Antibody replacements at the surface of HPr

The target is the bacterial phosphocarrier protein HPr: MIEREVEIINETGLHTRPGNQFVKLAKTFPCDIIVRRGETEFSAKSLLKLMKVGVSKGDHITIVCDGEKENEAIDALSNFLANLTE

The starting binder is an antibody Fv: VH: QVQLVESGGGVVRPGRSLRLSCAASGFTLGDEIMNWVRQAPGKGLEWVAYIFERNIGIYYRDSVKGRFTISRDDSKNTLYLQMNSLRTEDTAVYYCARLDFILNMETGEIIEPPVWGLGTTVTVSS VL: DIVMTQSPLSLSVTPGEPASISCRSSQSLLNDDDESDLDWYLQKPGHSPQLLIYLASNRFSGVPDRFSGSGSGTEYTLKISRVEAEDVGVYYCMQDLRFPYTFGQGTKLEIK

Antibody residues are marked HC (heavy chain) or LC (light chain) and numbered sequentially along each chain, while unmarked residues belong to HPr. The site includes a helix bearing R17, N20, Q21, K24, L25, K27 and T28, nearby A76 and F80, and a patch from S43 to M51. Every structure and binding outcome here comes from computation rather than experiment. Each mutant is built from and compared with the incumbent, the best design so far.

What does HC I111->Q / LC L97->H do? Predicted binding is about the same, so the start remains the incumbent. HC I111 in CDR-H3 only grazes T16, and glutamine finds no steady partner. In CDR-L3, histidine brushes K27 as leucine does.

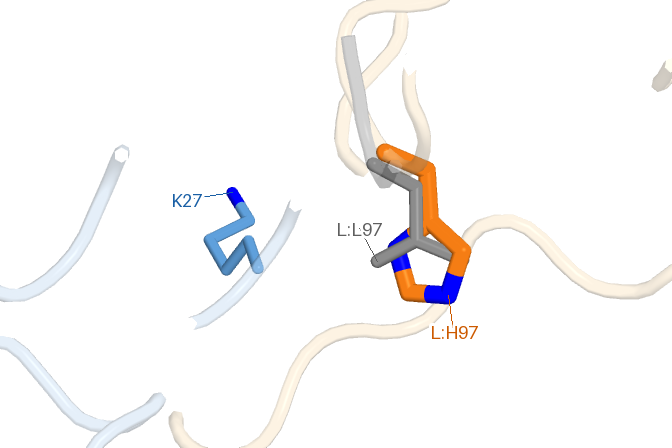
LC L97->H beside K27, with the old side chain gray, the new one orange and target residues blue. Each close-up shows one of several predicted models, with close polar atoms joined by dashes; the discussion ignores those that don't recur across predictions.

Does LC F99->M make a difference? The mutant is an equivalent predicted binder and is not kept. This CDR-L3 position rests against T28 with either side chain, suggesting that the contact needs no aromatic ring.

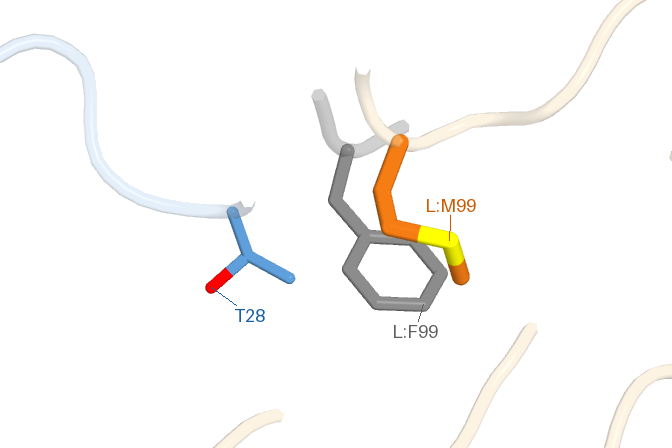
LC F99->M beside T28.

How does LC D33->F / LC R98->E fare? It is a far poorer predicted binder. In the incumbent, LC D33 of CDR-L1 hydrogen bonds to S46 and the backbone of L47 and L48, whereas LC R98 of CDR-L3 hardly reaches K27. The mutant cannot be placed reliably, so its contacts are unknown. A phenyl ring cannot make aspartate's hydrogen bonds, a plausible cause, but either replacement may contribute.

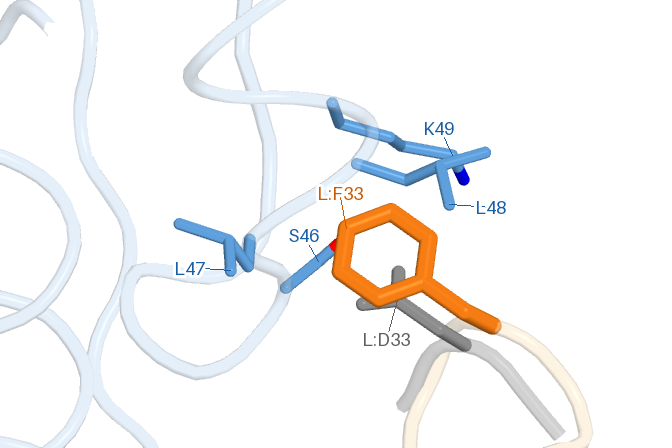
LC D33->F laid onto the incumbent's pose, with S46, L47, L48 and K49.

What follows from HC F101->Y / HC G108->I? The result is a better predicted binder, and both CDR-H3 replacements are carried forward. Either ring at HC position 101 skims N20 and K24, and HC position 108 has no steady contact before or after. The contacts do not explain the gain.

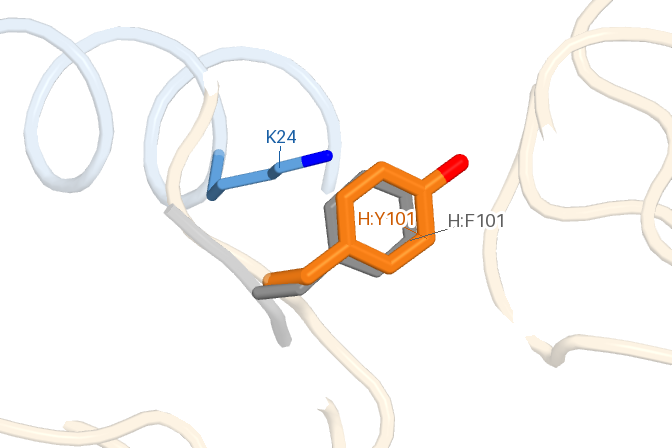
HC F101->Y beside K24.

What about HC I33->N? A far better predicted binder results and becomes the incumbent. The CDR-H1 isoleucine only brushes K24, but asparagine hydrogen bonds to Q21. The HC D31 backbone switches its hydrogen bond from Q21 to R17, and HC F52 gains contact with Q21 and K24. A small amide seems to suit this polar spot and help its neighbours settle against the helix.

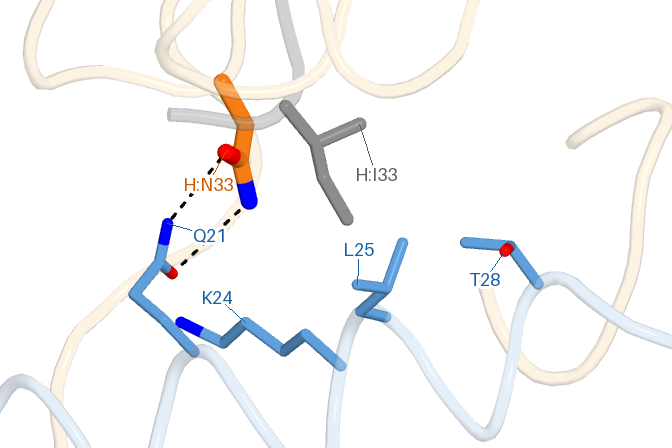
HC I33->N with Q21, K24, L25 and T28.

How does HC F52->I / LC L97->Q compare? It is a poorer predicted binder. The HC F52 ring in CDR-H2 spans Q21, K24, L25 and F80, while isoleucine reaches only L25 and T28. Hydrogen bonds from HC N33 to Q21 and HC Y59 to T28 disappear. LC position 97 still grazes K27, so the missing ring is the likelier cause, though it is not isolated here.

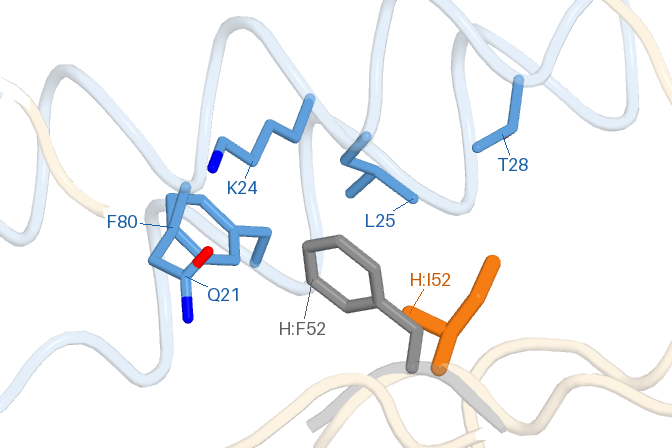
HC F52->I with Q21, K24, L25, T28 and F80.

And HC F52->L alone? This is also a poorer predicted binder. Leucine lies against T28 only, and the same two hydrogen bonds go, along with that from HC D31 to R17. Hydrophobicity is apparently not enough, and the broad, flat ring probably fits this surface better than a branched chain.

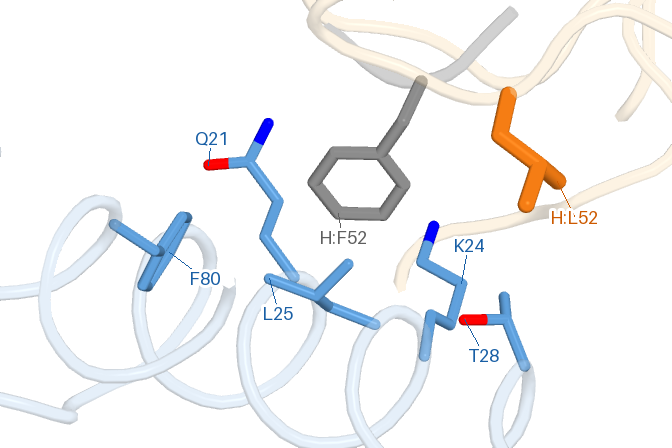
HC F52->L with Q21, K24, L25, T28 and F80.

What happens with HC D100->I? The mutant is a far poorer predicted binder. The CDR-H3 aspartate sits against K24, whereas isoleucine holds no steady contact. HC Y101 gains contacts with N20 and K24, but HC I102 leaves R17 and N20, and HC F52 leaves F80. The acid may both complement the lysine's charge and support the loop's shape.

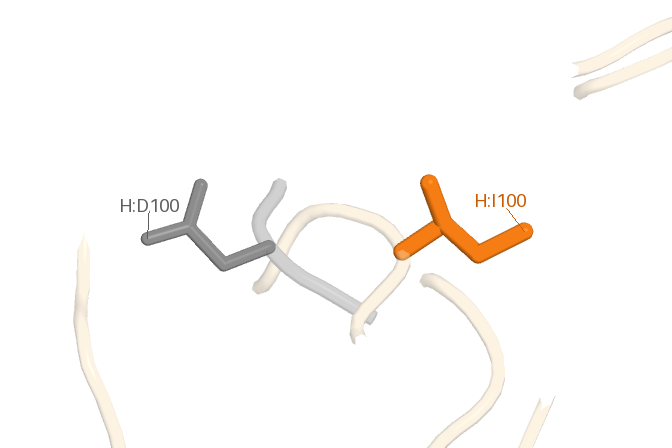
HC D100->I, with the old binder laid onto the new pose and no target residue close enough to draw.

Where does HC N33->D / HC D100->R land? It is a poorer predicted binder than the incumbent. HC D33 trades the hydrogen bond to Q21 for a salt bridge with K24. HC R100 still lies against K24 and adds a backbone hydrogen bond to it, but brings positive charge near K27. Repulsion, the lost Q21 bond or both may outweigh the added contacts.

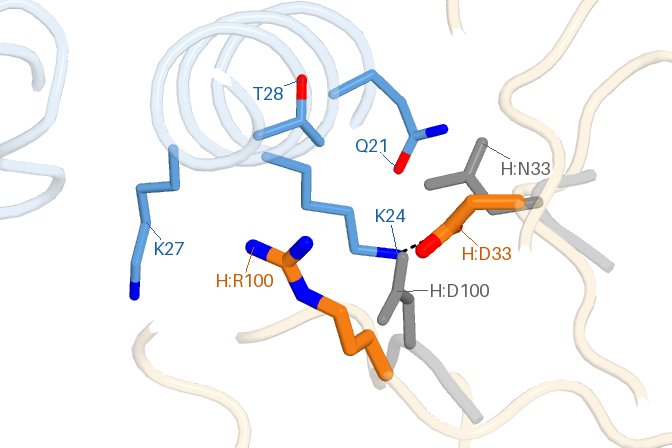
HC N33->D / HC D100->R with Q21, K24, K27 and T28.

Does HC D31->E matter? Predicted binding is essentially unchanged, and the incumbent stays. This CDR-H1 residue bonds to R17 through its backbone in both cases, which probably makes side-chain length unimportant.

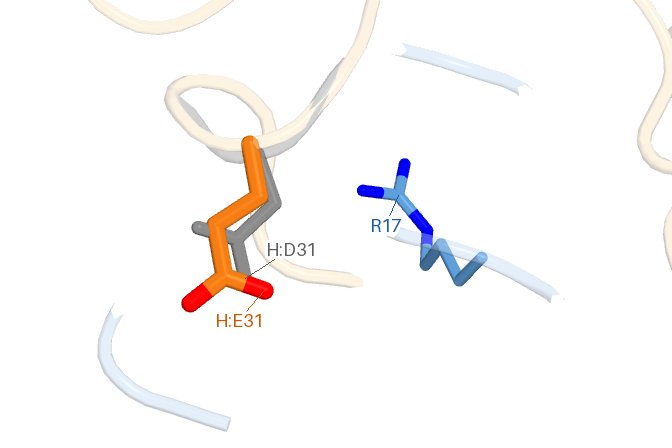
HC D31->E beside R17.

What comes of LC F99->N? It yields a poorer predicted binder. Asparagine scarcely reaches T28, where phenylalanine rests, and both HC N33 and HC F52 lose contact with Q21. A short polar side chain may give too little support here, with effects across the interface.

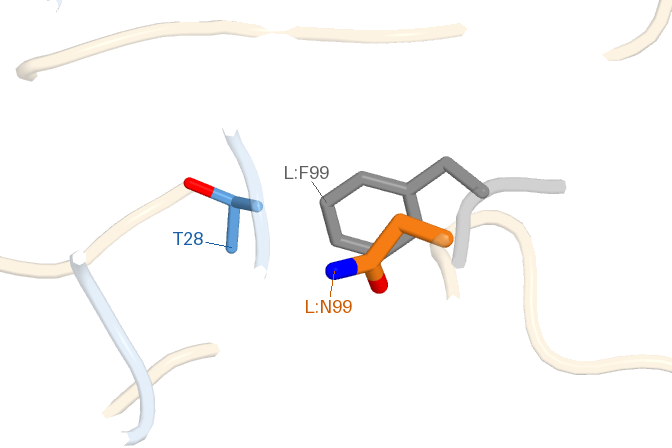
LC F99->N beside T28.

How does HC E53->A / HC I111->R perform? The pair makes a far poorer predicted binder. Alanine removes the CDR-H2 glutamate's hydrogen bond to Q21, and the bonds from HC N33 to Q21 and HC D31 to R17 also go. HC R111 gains contact with T16. A disrupted polar network or added positive charge near R17 could be responsible, and the two replacements cannot be separated.

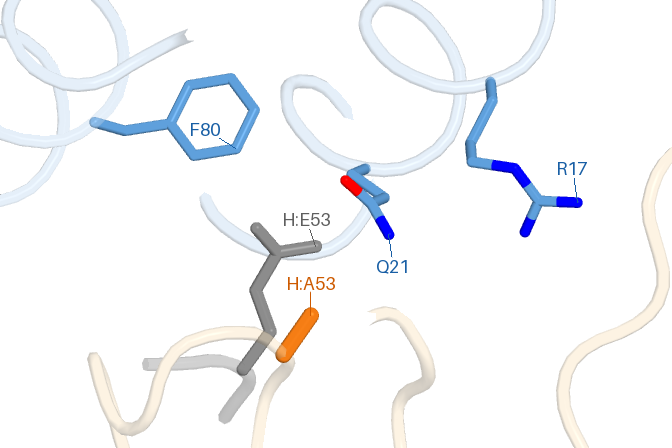
HC E53->A with R17, Q21 and F80.

What is the effect of HC F52->M / LC D32->K? This is a far poorer predicted binder, and its pose shifts. Methionine retains K24 and L25 but not Q21 or F80. In CDR-L1, LC D32 hydrogen bonds to S43 and lies against K45 and S46, whereas lysine instead forms a salt bridge with the target's own D32. Both changes disturb existing contacts, so either could contribute.

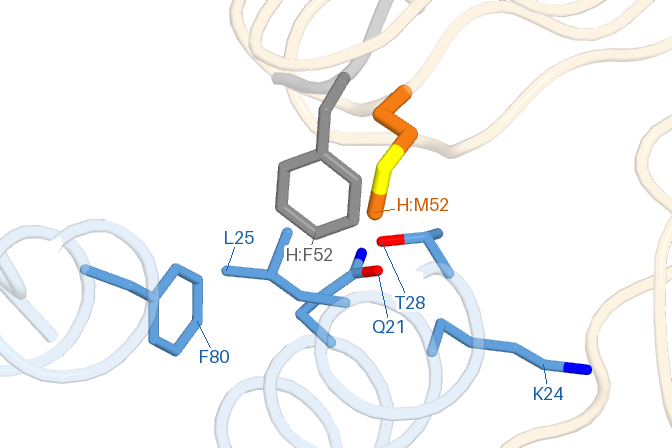
HC F52->M with Q21, K24, L25, T28 and F80.

How about LC D33->T? Threonine gives a poorer predicted binder. It keeps the hydrogen bond to S46 and touches K49, but loses the bonds to the L47 and L48 backbone, while LC D32 slips off K45 and S46. One hydroxyl apparently cannot replace a carboxylate that accepts several hydrogen bonds at the start of a helix.

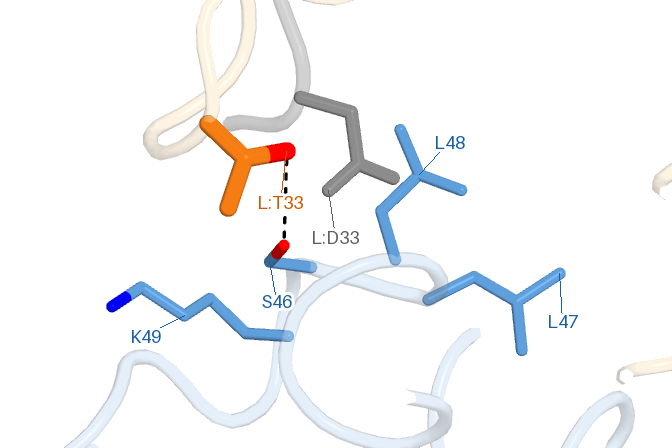
LC D33->T with S46, L47, L48 and K49.

What does HC G57->A / LC F99->M bring? It is a better predicted binder and takes over as incumbent. In CDR-H2, alanine lightly touches L25 where glycine has no steady contact, and LC M99 preserves the contact with T28. HC E53 now meets F80, and HC Y59 bonds to the T28 backbone. Methionine alone is neutral in the starting design, which points toward alanine or the combination, but alanine is never tested alone.

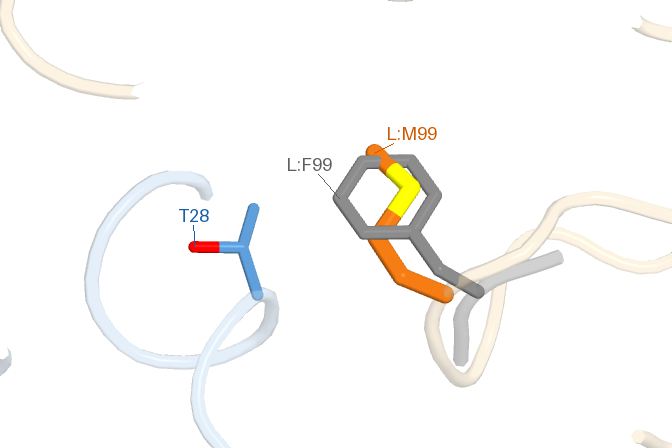
LC F99->M beside T28.

The best design overall carries HC I33->N / HC G57->A / HC F101->Y / HC G108->I / LC F99->M and is a far better predicted binder than the start: VH: QVQLVESGGGVVRPGRSLRLSCAASGFTLGDENMNWVRQAPGKGLEWVAYIFERNIAIYYRDSVKGRFTISRDDSKNTLYLQMNSLRTEDTAVYYCARLDYILNMETIEIIEPPVWGLGTTVTVSS VL: DIVMTQSPLSLSVTPGEPASISCRSSQSLLNDDDESDLDWYLQKPGHSPQLLIYLASNRFSGVPDRFSGSGSGTEYTLKISRVEAEDVGVYYCMQDLRMPYTFGQGTKLEIK

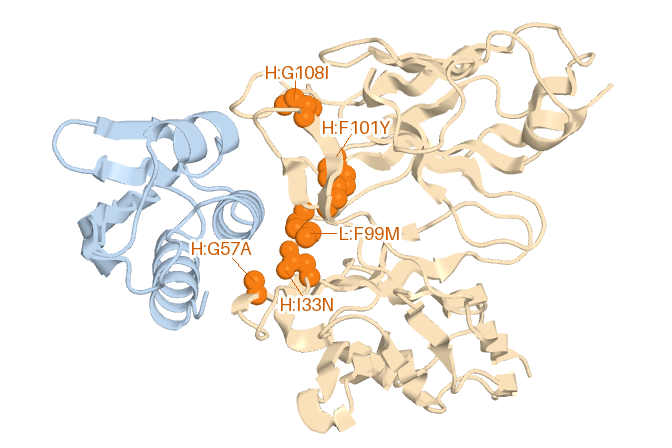
The whole final complex, with HPr pale blue, the antibody pale orange and side chains that differ from the start as orange spheres.

Along the HPr helix, the predictions favor a small amide at HC position 33 for Q21, an aromatic ring at HC position 52 across Q21, K24, L25 and F80, and a sizeable nonpolar side chain, phenylalanine or methionine, at LC position 99 against T28. They also favor aspartate at HC position 100 beside K24 and at LC position 33 against S46 to L48. HC E53 and LC D32 appear worth keeping, though that evidence comes from paired replacements. The modelled salt bridges from HC E32 and HC E112 to R17 and from LC D37 to K27 remain untested, as does the nonpolar contact of HC M105 with L47 and M51.

The predictions disfavor swapping the HC F52 ring for an aliphatic chain, placing a short polar residue at LC position 99, and turning the acids that face this lysine- and arginine-rich surface into neutral or positive residues.